# Mutating a nanobody against ferrous iron transport protein A

The target is ferrous iron transport protein A from Bacillaceae: MELTVGQRLKINRVEDGNRMLKRRLLDFGLIEGAVITIQQILPFGGPLILEYEGTTIGMRQSDIKILHMESI

Starting nanobody, numbered sequentially along its chain: EVQLLESGGGLVQPGGSLRLSCAASGRTYSILAIGWFRQAPGKGREFVATIFLRSGSTYYGDSVKGRFTISRDNSKNTAYLQMNSLRAEDTAVYYCAAAVIEGGGGSYLYRYAYWGQGTQVTVSS

Here is the predicted structure of the unmutated complex.
């Protein structure tokens, strides 16, 4: 799934495998049912910036792949 | 534990320049990155730029790339946003924000948790 700035996505499932990342996502509320907005996709290995429930979150673009999401 | 104070906003003509400053105090050794965000009336908050303080790596939103430059002076715990070639659509309240190191999470998932009060930038003839 290719991400686009401004896109609203609903998280359907979080993959197992990276326990620390999954724990941090849980702590931030980025779990099944959460809706996020892609605020910026930064080039050359830069972060992904997203909005969730009024908070601004940065993450590695490679890490978003553990979130299975659908566009809404 | 981290306080941020913005300065440098004001009224400027199209094509003009302004330099915003974001002075950090408190537990500044824990700051991973400083970013600038802006919010125009009736719009959502928009990412402008961020700088990672240790590496010096910088990243810019598409709407400002080539016109704005983020920089830092670590001795003063201050980040700067040089805004050139300003346009009417740059009119907004500009906020600086700090992402801090949280436990073992490191830099791969982080929250911009500390925010300044905002400084108004108005681009008008």
């Amino acid at each position: 799934m290719e991400l686009t700035v401004g896109q609203r996505l609903k998280i359907n499932r979080v993959e197992d495998g990276n326990r620390m990342l999954k724990r941090r996502l849980l702590d931030f509320g980025l779990i099944e049912g959460a809706v996020i907005t892609i605020q910026q996709i930064l080039p050359f290995g830069g972060p992904l910036i997203l909005e969730y429930e009024g908070t601004t979150i940065g993450m590695r673009q490679s890490d978003i792949k553990i979130l299975h999401m659908e566009s809404i | 534990e981290v306080q941020l104070l913005e300065s440098g906003g004001g009224l400027v003509q199209p094509g003009g320049s302004l330099r915003l400053s974001c002075a950090a105090s408190g537990r500044t050794y824990s700051i991973l990155a400083i970013g600038w965000f802006r919010q125009a009336p009736g719009k959502g908050r928009e990412f402008v730029a961020t700088i990672f303080l240790r590496s010096g790596s910088t990243y810019y939103g598409d709407s400002v790339k080539g016109r704005f430059t983020i920089s830092r002076d670590n001795s003063k715990n201050t980040a700067y946003l040089q805004m050139n070639s300003l346009r009417a659509e740059d009119t907004a309240v500009y906020y600086c924000a700090a992402a801090v190191i949280e436990g073992g999470g490191g830099s791969y998932l982080y929250r911009y948790a500390y925010w300044g009060q905002g400084t108004q930038v108005t681009v008008s003839s």

All structures and binding outcomes here are computed predictions, with no measurements behind them.

## E102D

What does E102D do in the nanobody's CDR3 loop? Predicted binding is about the same, so the starting sequence remains the working design. E102 only grazes target R24 and F28. The shorter aspartate forms a salt bridge with R24, to no clear benefit.

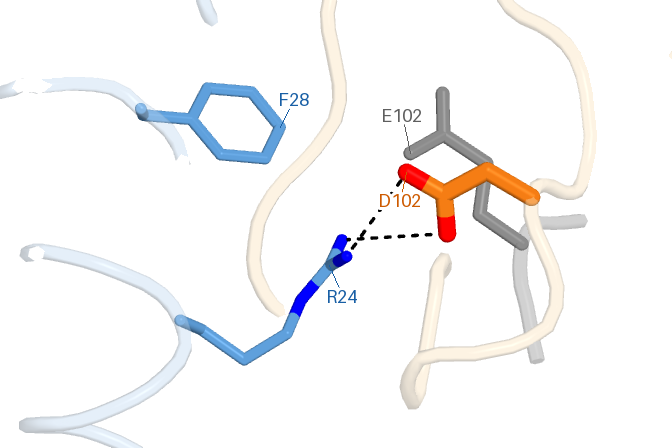
E102D beside target R24 and F28, with the old side chain gray, the new one orange and target residues blue. Only one of the repeated predictions is pictured each time, with dashes for its possible hydrogen bonds; the text goes by what most predictions agree on, which may be fewer bonds.

## A113D

Does A113D, further along CDR3, matter? The modelled interface improves, and this becomes the working design. Neither side chain touches the target consistently, so the effect may be indirect: binder R111 now rests against target T55 and I57, although binder R45 loses a hydrogen bond to target G54.

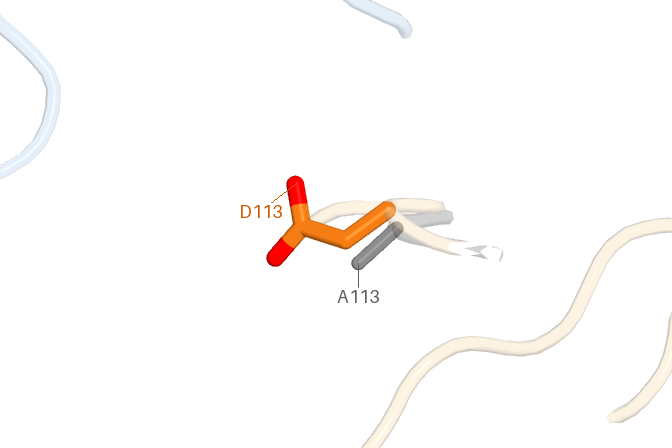
A113D, with no target residue near enough to draw.

## F52S, Y108L and L109V

How does F52S in CDR2 combine with Y108L and L109V in CDR3? Predicted binding is far weaker. Binder position 108 gives up its packing and backbone hydrogen bond with target R60 and meets M20 and L21 instead. V109 keeps most of leucine's contacts but loses target L21, while position 52 has no stable contact in either design. No single mutation can be blamed.

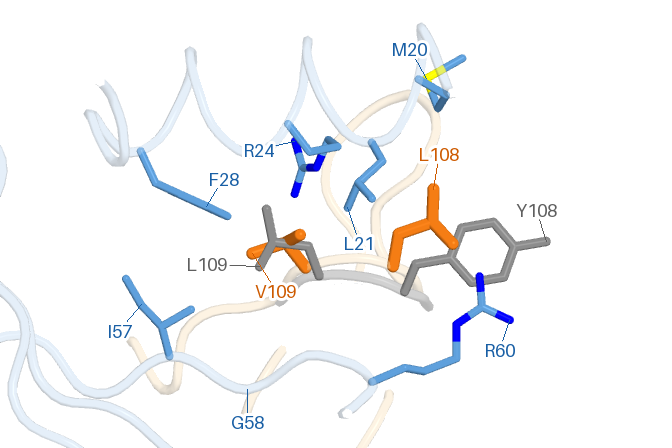
Y108L and L109V near target M20, L21, R24 and R60.

## Y59R, Y108W and Y110Q

What follows from replacing tyrosines through Y59R, Y108W and Y110Q? The combination is predicted to destabilize the complex severely. In the working design, Y59 lies against target L42, G46 and P47, while Y108 and Y110 pair with the target backbone at R60 and G58. The new design cannot be placed reliably, so its contacts are unknown.

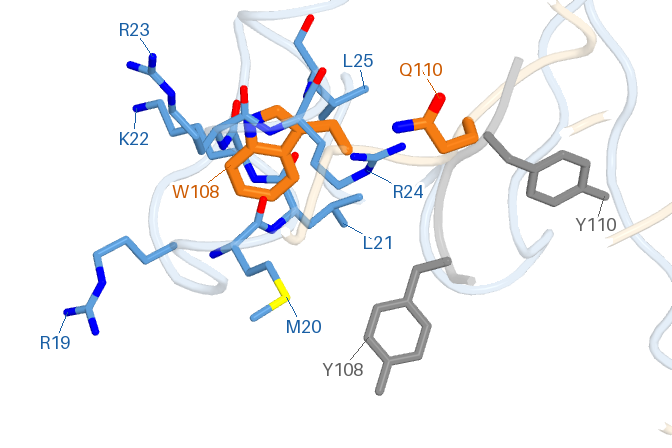
Y108W and Y110Q laid onto the earlier pose, near target R19 through L25.

## S107G

What if S107G removes a small CDR3 side chain? Predicted binding hardly changes, and the mutation is not kept. Neither residue has a lasting target contact. Binder F47 loses touch with target I49 at no evident cost.

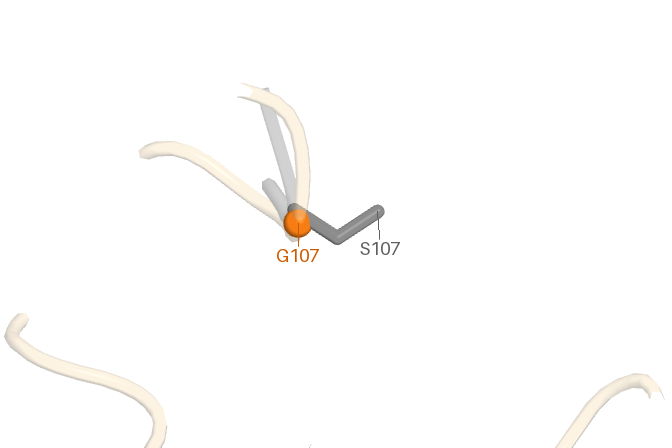
S107G, with no target residue close enough to show.

## G104D, Y108S and L109V

How does CDR3 respond to G104D, Y108S and L109V? This design is predicted to bind more tightly, and all three mutations carry forward. S108 keeps the backbone hydrogen bond to target R60 without tyrosine's bulk. V109 still nestles among target L21, R24, F28 and M59, though it loses L25 and the hydrogen bond to R24. D104 makes no stable contact, and binder R45 regains its bond to target G54.

Credit cannot be divided, but valine's presence here suggests that the earlier loss involves F52S or Y108L.

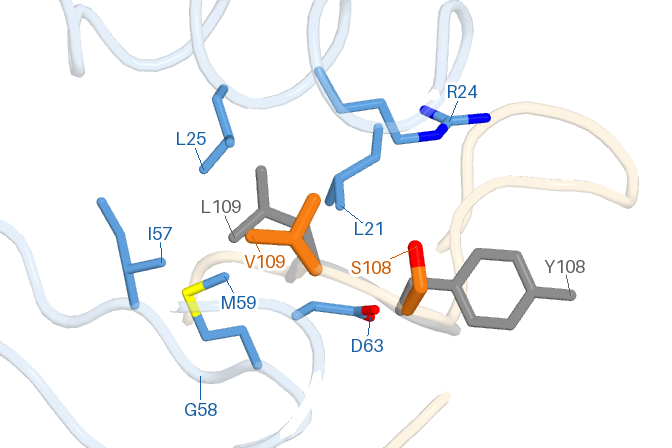
Y108S and L109V near target L21, R24, M59 and D63.

## A33V and G105D

What comes of A33V in CDR1 with G105D in CDR3? The pair is predicted to boost binding and joins the working design. The contacts do not explain why: position 33 still has no consistent partner, D105 merely brushes target M20, and binder R45 again loses its bond to target G54.

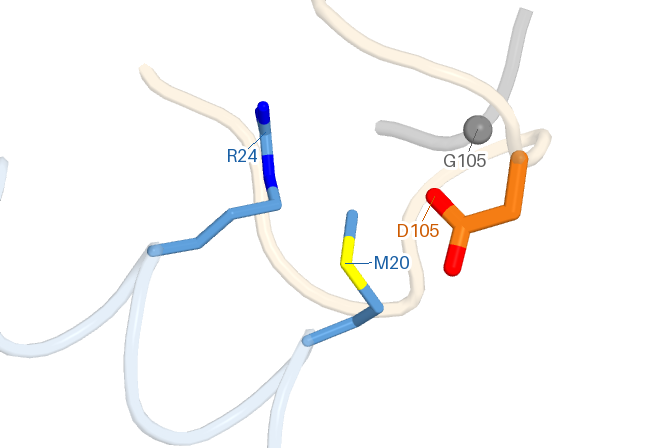
G105D near target M20 and R24.

## V109N

What happens when V109N makes this position polar? The modelled interface deteriorates sharply. Asparagine makes hydrogen bonds with target R24, R60 and D63, but valine's packing against L21, R24, F28 and M59 disappears, as does the bond from binder S108 to target D63. Polar bonds apparently cannot replace filling this largely hydrophobic pocket.

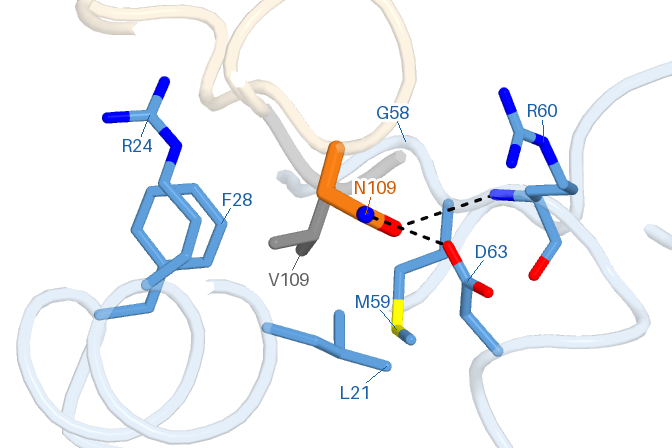
V109N among target L21, R24, F28, M59, R60 and D63.

## T58A, Y110F and Y112F

T58A, Y110F and Y112F each remove a hydroxyl; what is the effect? Predicted binding holds level, and the working design stays. The phenylalanines preserve the packing and backbone hydrogen bonds at target G58 and T56, and F110 also reaches target P47. Binder position 58 has no steady partner either way. These hydroxyls seem dispensable.

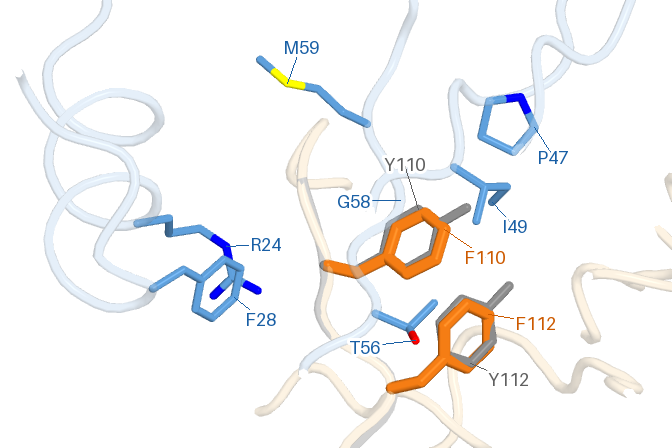
Y110F and Y112F near target P47, T56 and G58.

## Y110N

How does Y110N fare alone? It is predicted to diminish binding greatly, leaving no trustworthy pose. Y110 lies against target G58 and bonds to its backbone. Asparagine could in principle make the same backbone bond, so the likely loss is the large ring that tyrosine and phenylalanine share, which can cover the surface a glycine leaves open.

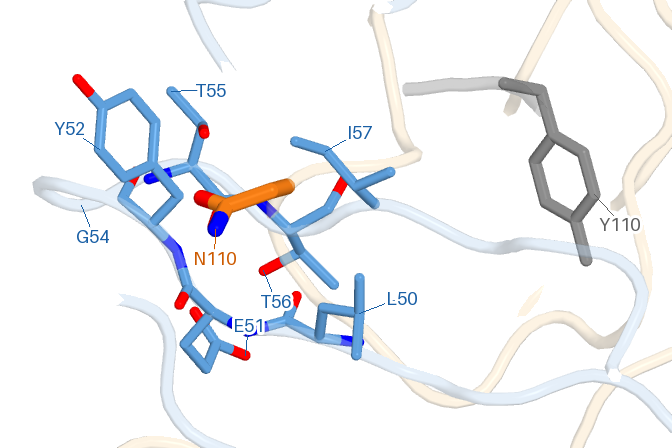
Y110N laid onto the earlier pose, near target L50, E51, Y52 and T56.

## E102Y, D105T and V109T

What do E102Y, D105T and V109T do together? The design is predicted to bind more weakly. Y102 trades a hydrogen bond to target R24 for packing against R24 and F28, and T105 settles against target M20. T109 loses target L21, and binder F47 loses its bond to target Q39. Threonine's hydroxyl may suit the hydrophobic pocket poorly, though its effect is not isolated.

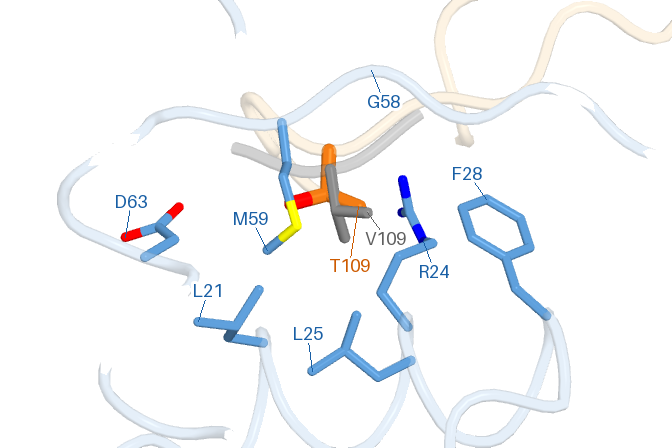
V109T among target L21, R24, L25, F28 and M59.

## E102W, V109T and Y110H

And if V109T comes with E102W and Y110H? Predicted binding is much weaker, and the pose is too uncertain to read contacts from. Making the residues facing target M59 and G58 more polar is a plausible cause, but E102W may contribute.

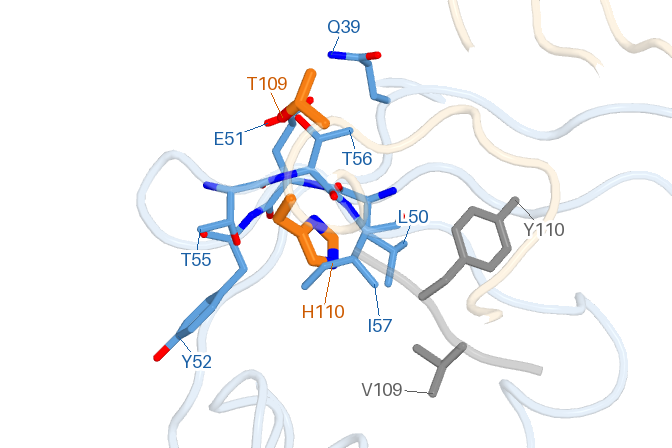
V109T and Y110H laid onto the earlier pose, near target Q39, E51, Y52 and T56.

## Y59R

What does Y59R do by itself in CDR2? It is predicted to destabilize the complex markedly. Arginine still meets target L42 and G46 but loses P47, and binder F47 loses its bond to target Q39. A new salt bridge from binder D105 to target R60 does not compensate. Aromatic rings stack well on proline, which may explain the preference for tyrosine.

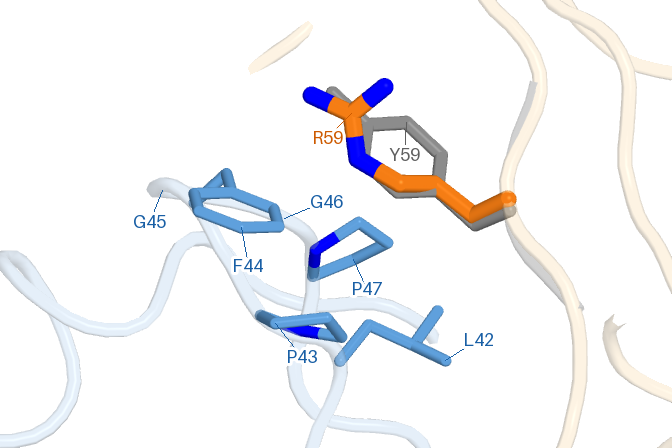
Y59R beside target L42 through P47.

## Y59V and D105Q

How about a small hydrophobic replacement, Y59V, together with D105Q? The modelled interface deteriorates greatly. V59 touches target L42 and P47 but misses G46, and Q105 has no stable contact. Binder F52 also leaves target P47, and binder F47 loses its bond to target Q39. Valine probably covers too little of this surface, although D105Q may share responsibility.

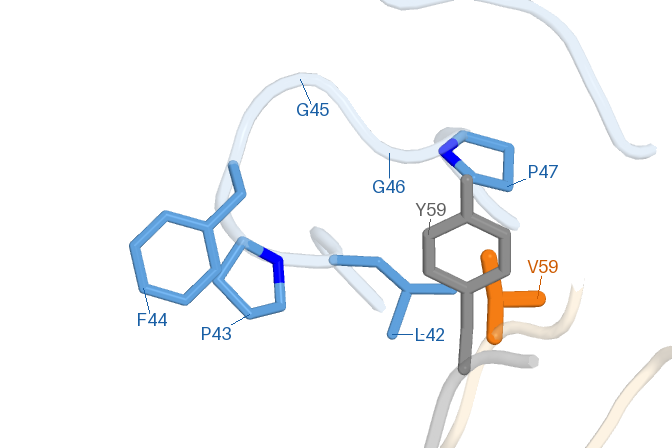
Y59V beside target L42 through P47.

## S108Q and Y110N

What results from pairing S108Q with Y110N? The design is predicted to bind far more weakly. Without a reliable pose, the fate of the contacts with target G58, R60 and D63 is unknown. Y110N alone gives a similar outcome, so this says little about glutamine.

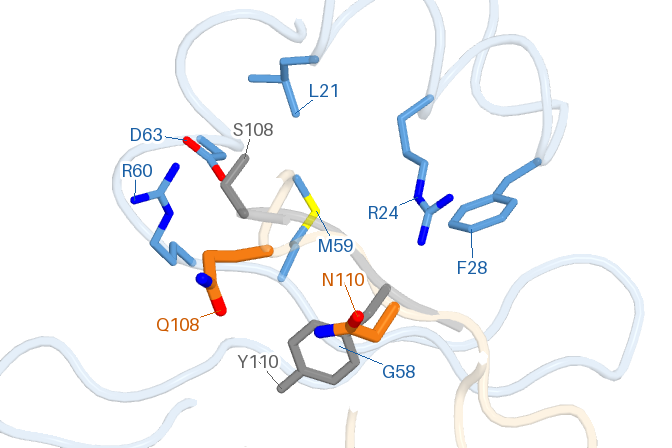
S108Q and Y110N near target G58, M59, R60 and D63.

## F52Y, S108K and Y110F

Where do F52Y, S108K and Y110F lead? Predicted binding is essentially unchanged, and none is kept. Y52 stays against target P47, and F110 preserves the contacts with target G58. K108 touches target R60 but lacks serine's hydrogen bonds to R60 and D63.

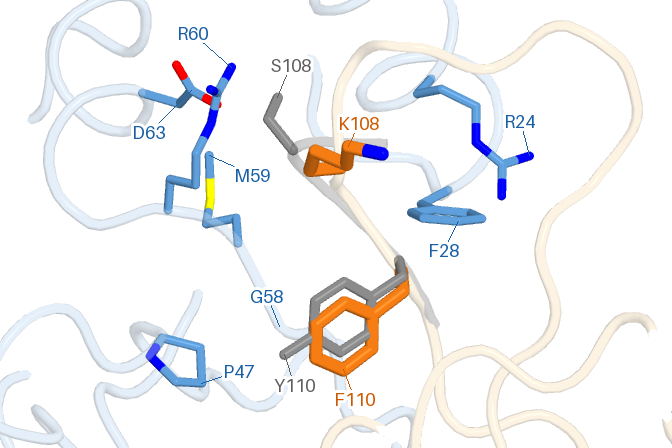
S108K and Y110F near target P47, G58, R60 and D63.

## S108Y

What does restoring tyrosine through S108Y do? The modelled interface is about as good as before, and serine stays. Y108 lies against target R60 without the hydrogen bonds to R60 and D63. Those bonds therefore seem optional, and serine alone may not explain the earlier gain.

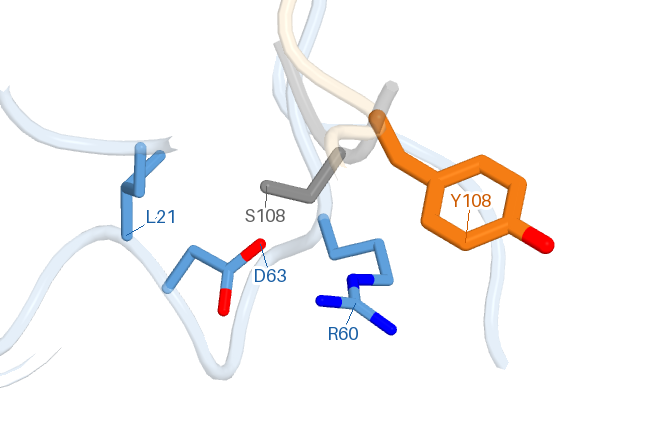
S108Y near target L21, R60 and D63.

## The resulting design

The best design carries A33V, G104D, G105D, Y108S, L109V and A113D, and its predicted binding is far stronger than the starting nanobody's.

Its sequence: EVQLLESGGGLVQPGGSLRLSCAASGRTYSILVIGWFRQAPGKGREFVATIFLRSGSTYYGDSVKGRFTISRDNSKNTAYLQMNSLRAEDTAVYYCAAAVIEGDDGSSVYRYDYWGQGTQVTVSS

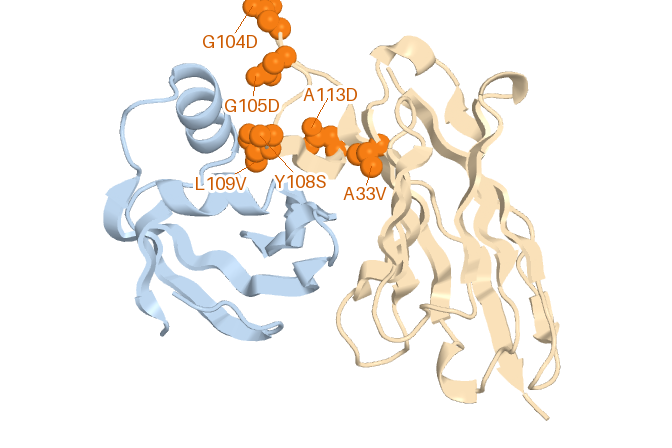
The whole final complex, with the target pale blue, the binder pale orange and side chains that differ from the start as orange spheres.

## What this target wants

The predictions favor a CDR3 that pairs with an exposed target strand, with binder positions 110 and 112 bonding backbone to backbone with target G58 and T56. Tyrosine or phenylalanine serves at both. Binder position 109 suits valine or leucine, facing target L21, R24, F28 and M59, while binder R111 lies across target F28, T55 and I57.

Outside CDR3, the models favor tyrosine at binder position 59, covering target L42, G46 and P47, with binder F52 or Y52 alongside. Framework residues F37, R45 and F47 add contacts around target Q39, L42 and T56, but their replacement is untested.

Binder position 108 accepts serine, tyrosine and, in one combination, lysine. Aspartate at 113 helps predicted binding without steady contact, while aspartates at 104 and 105 appear only in combined gains. Avoid asparagine at 109 or 110 and arginine at 59, and be wary of other polar replacements at 109 and 110 or a small residue at 59. In these models, new hydrogen bonds and salt bridges do not make up for lost hydrophobic packing at those positions.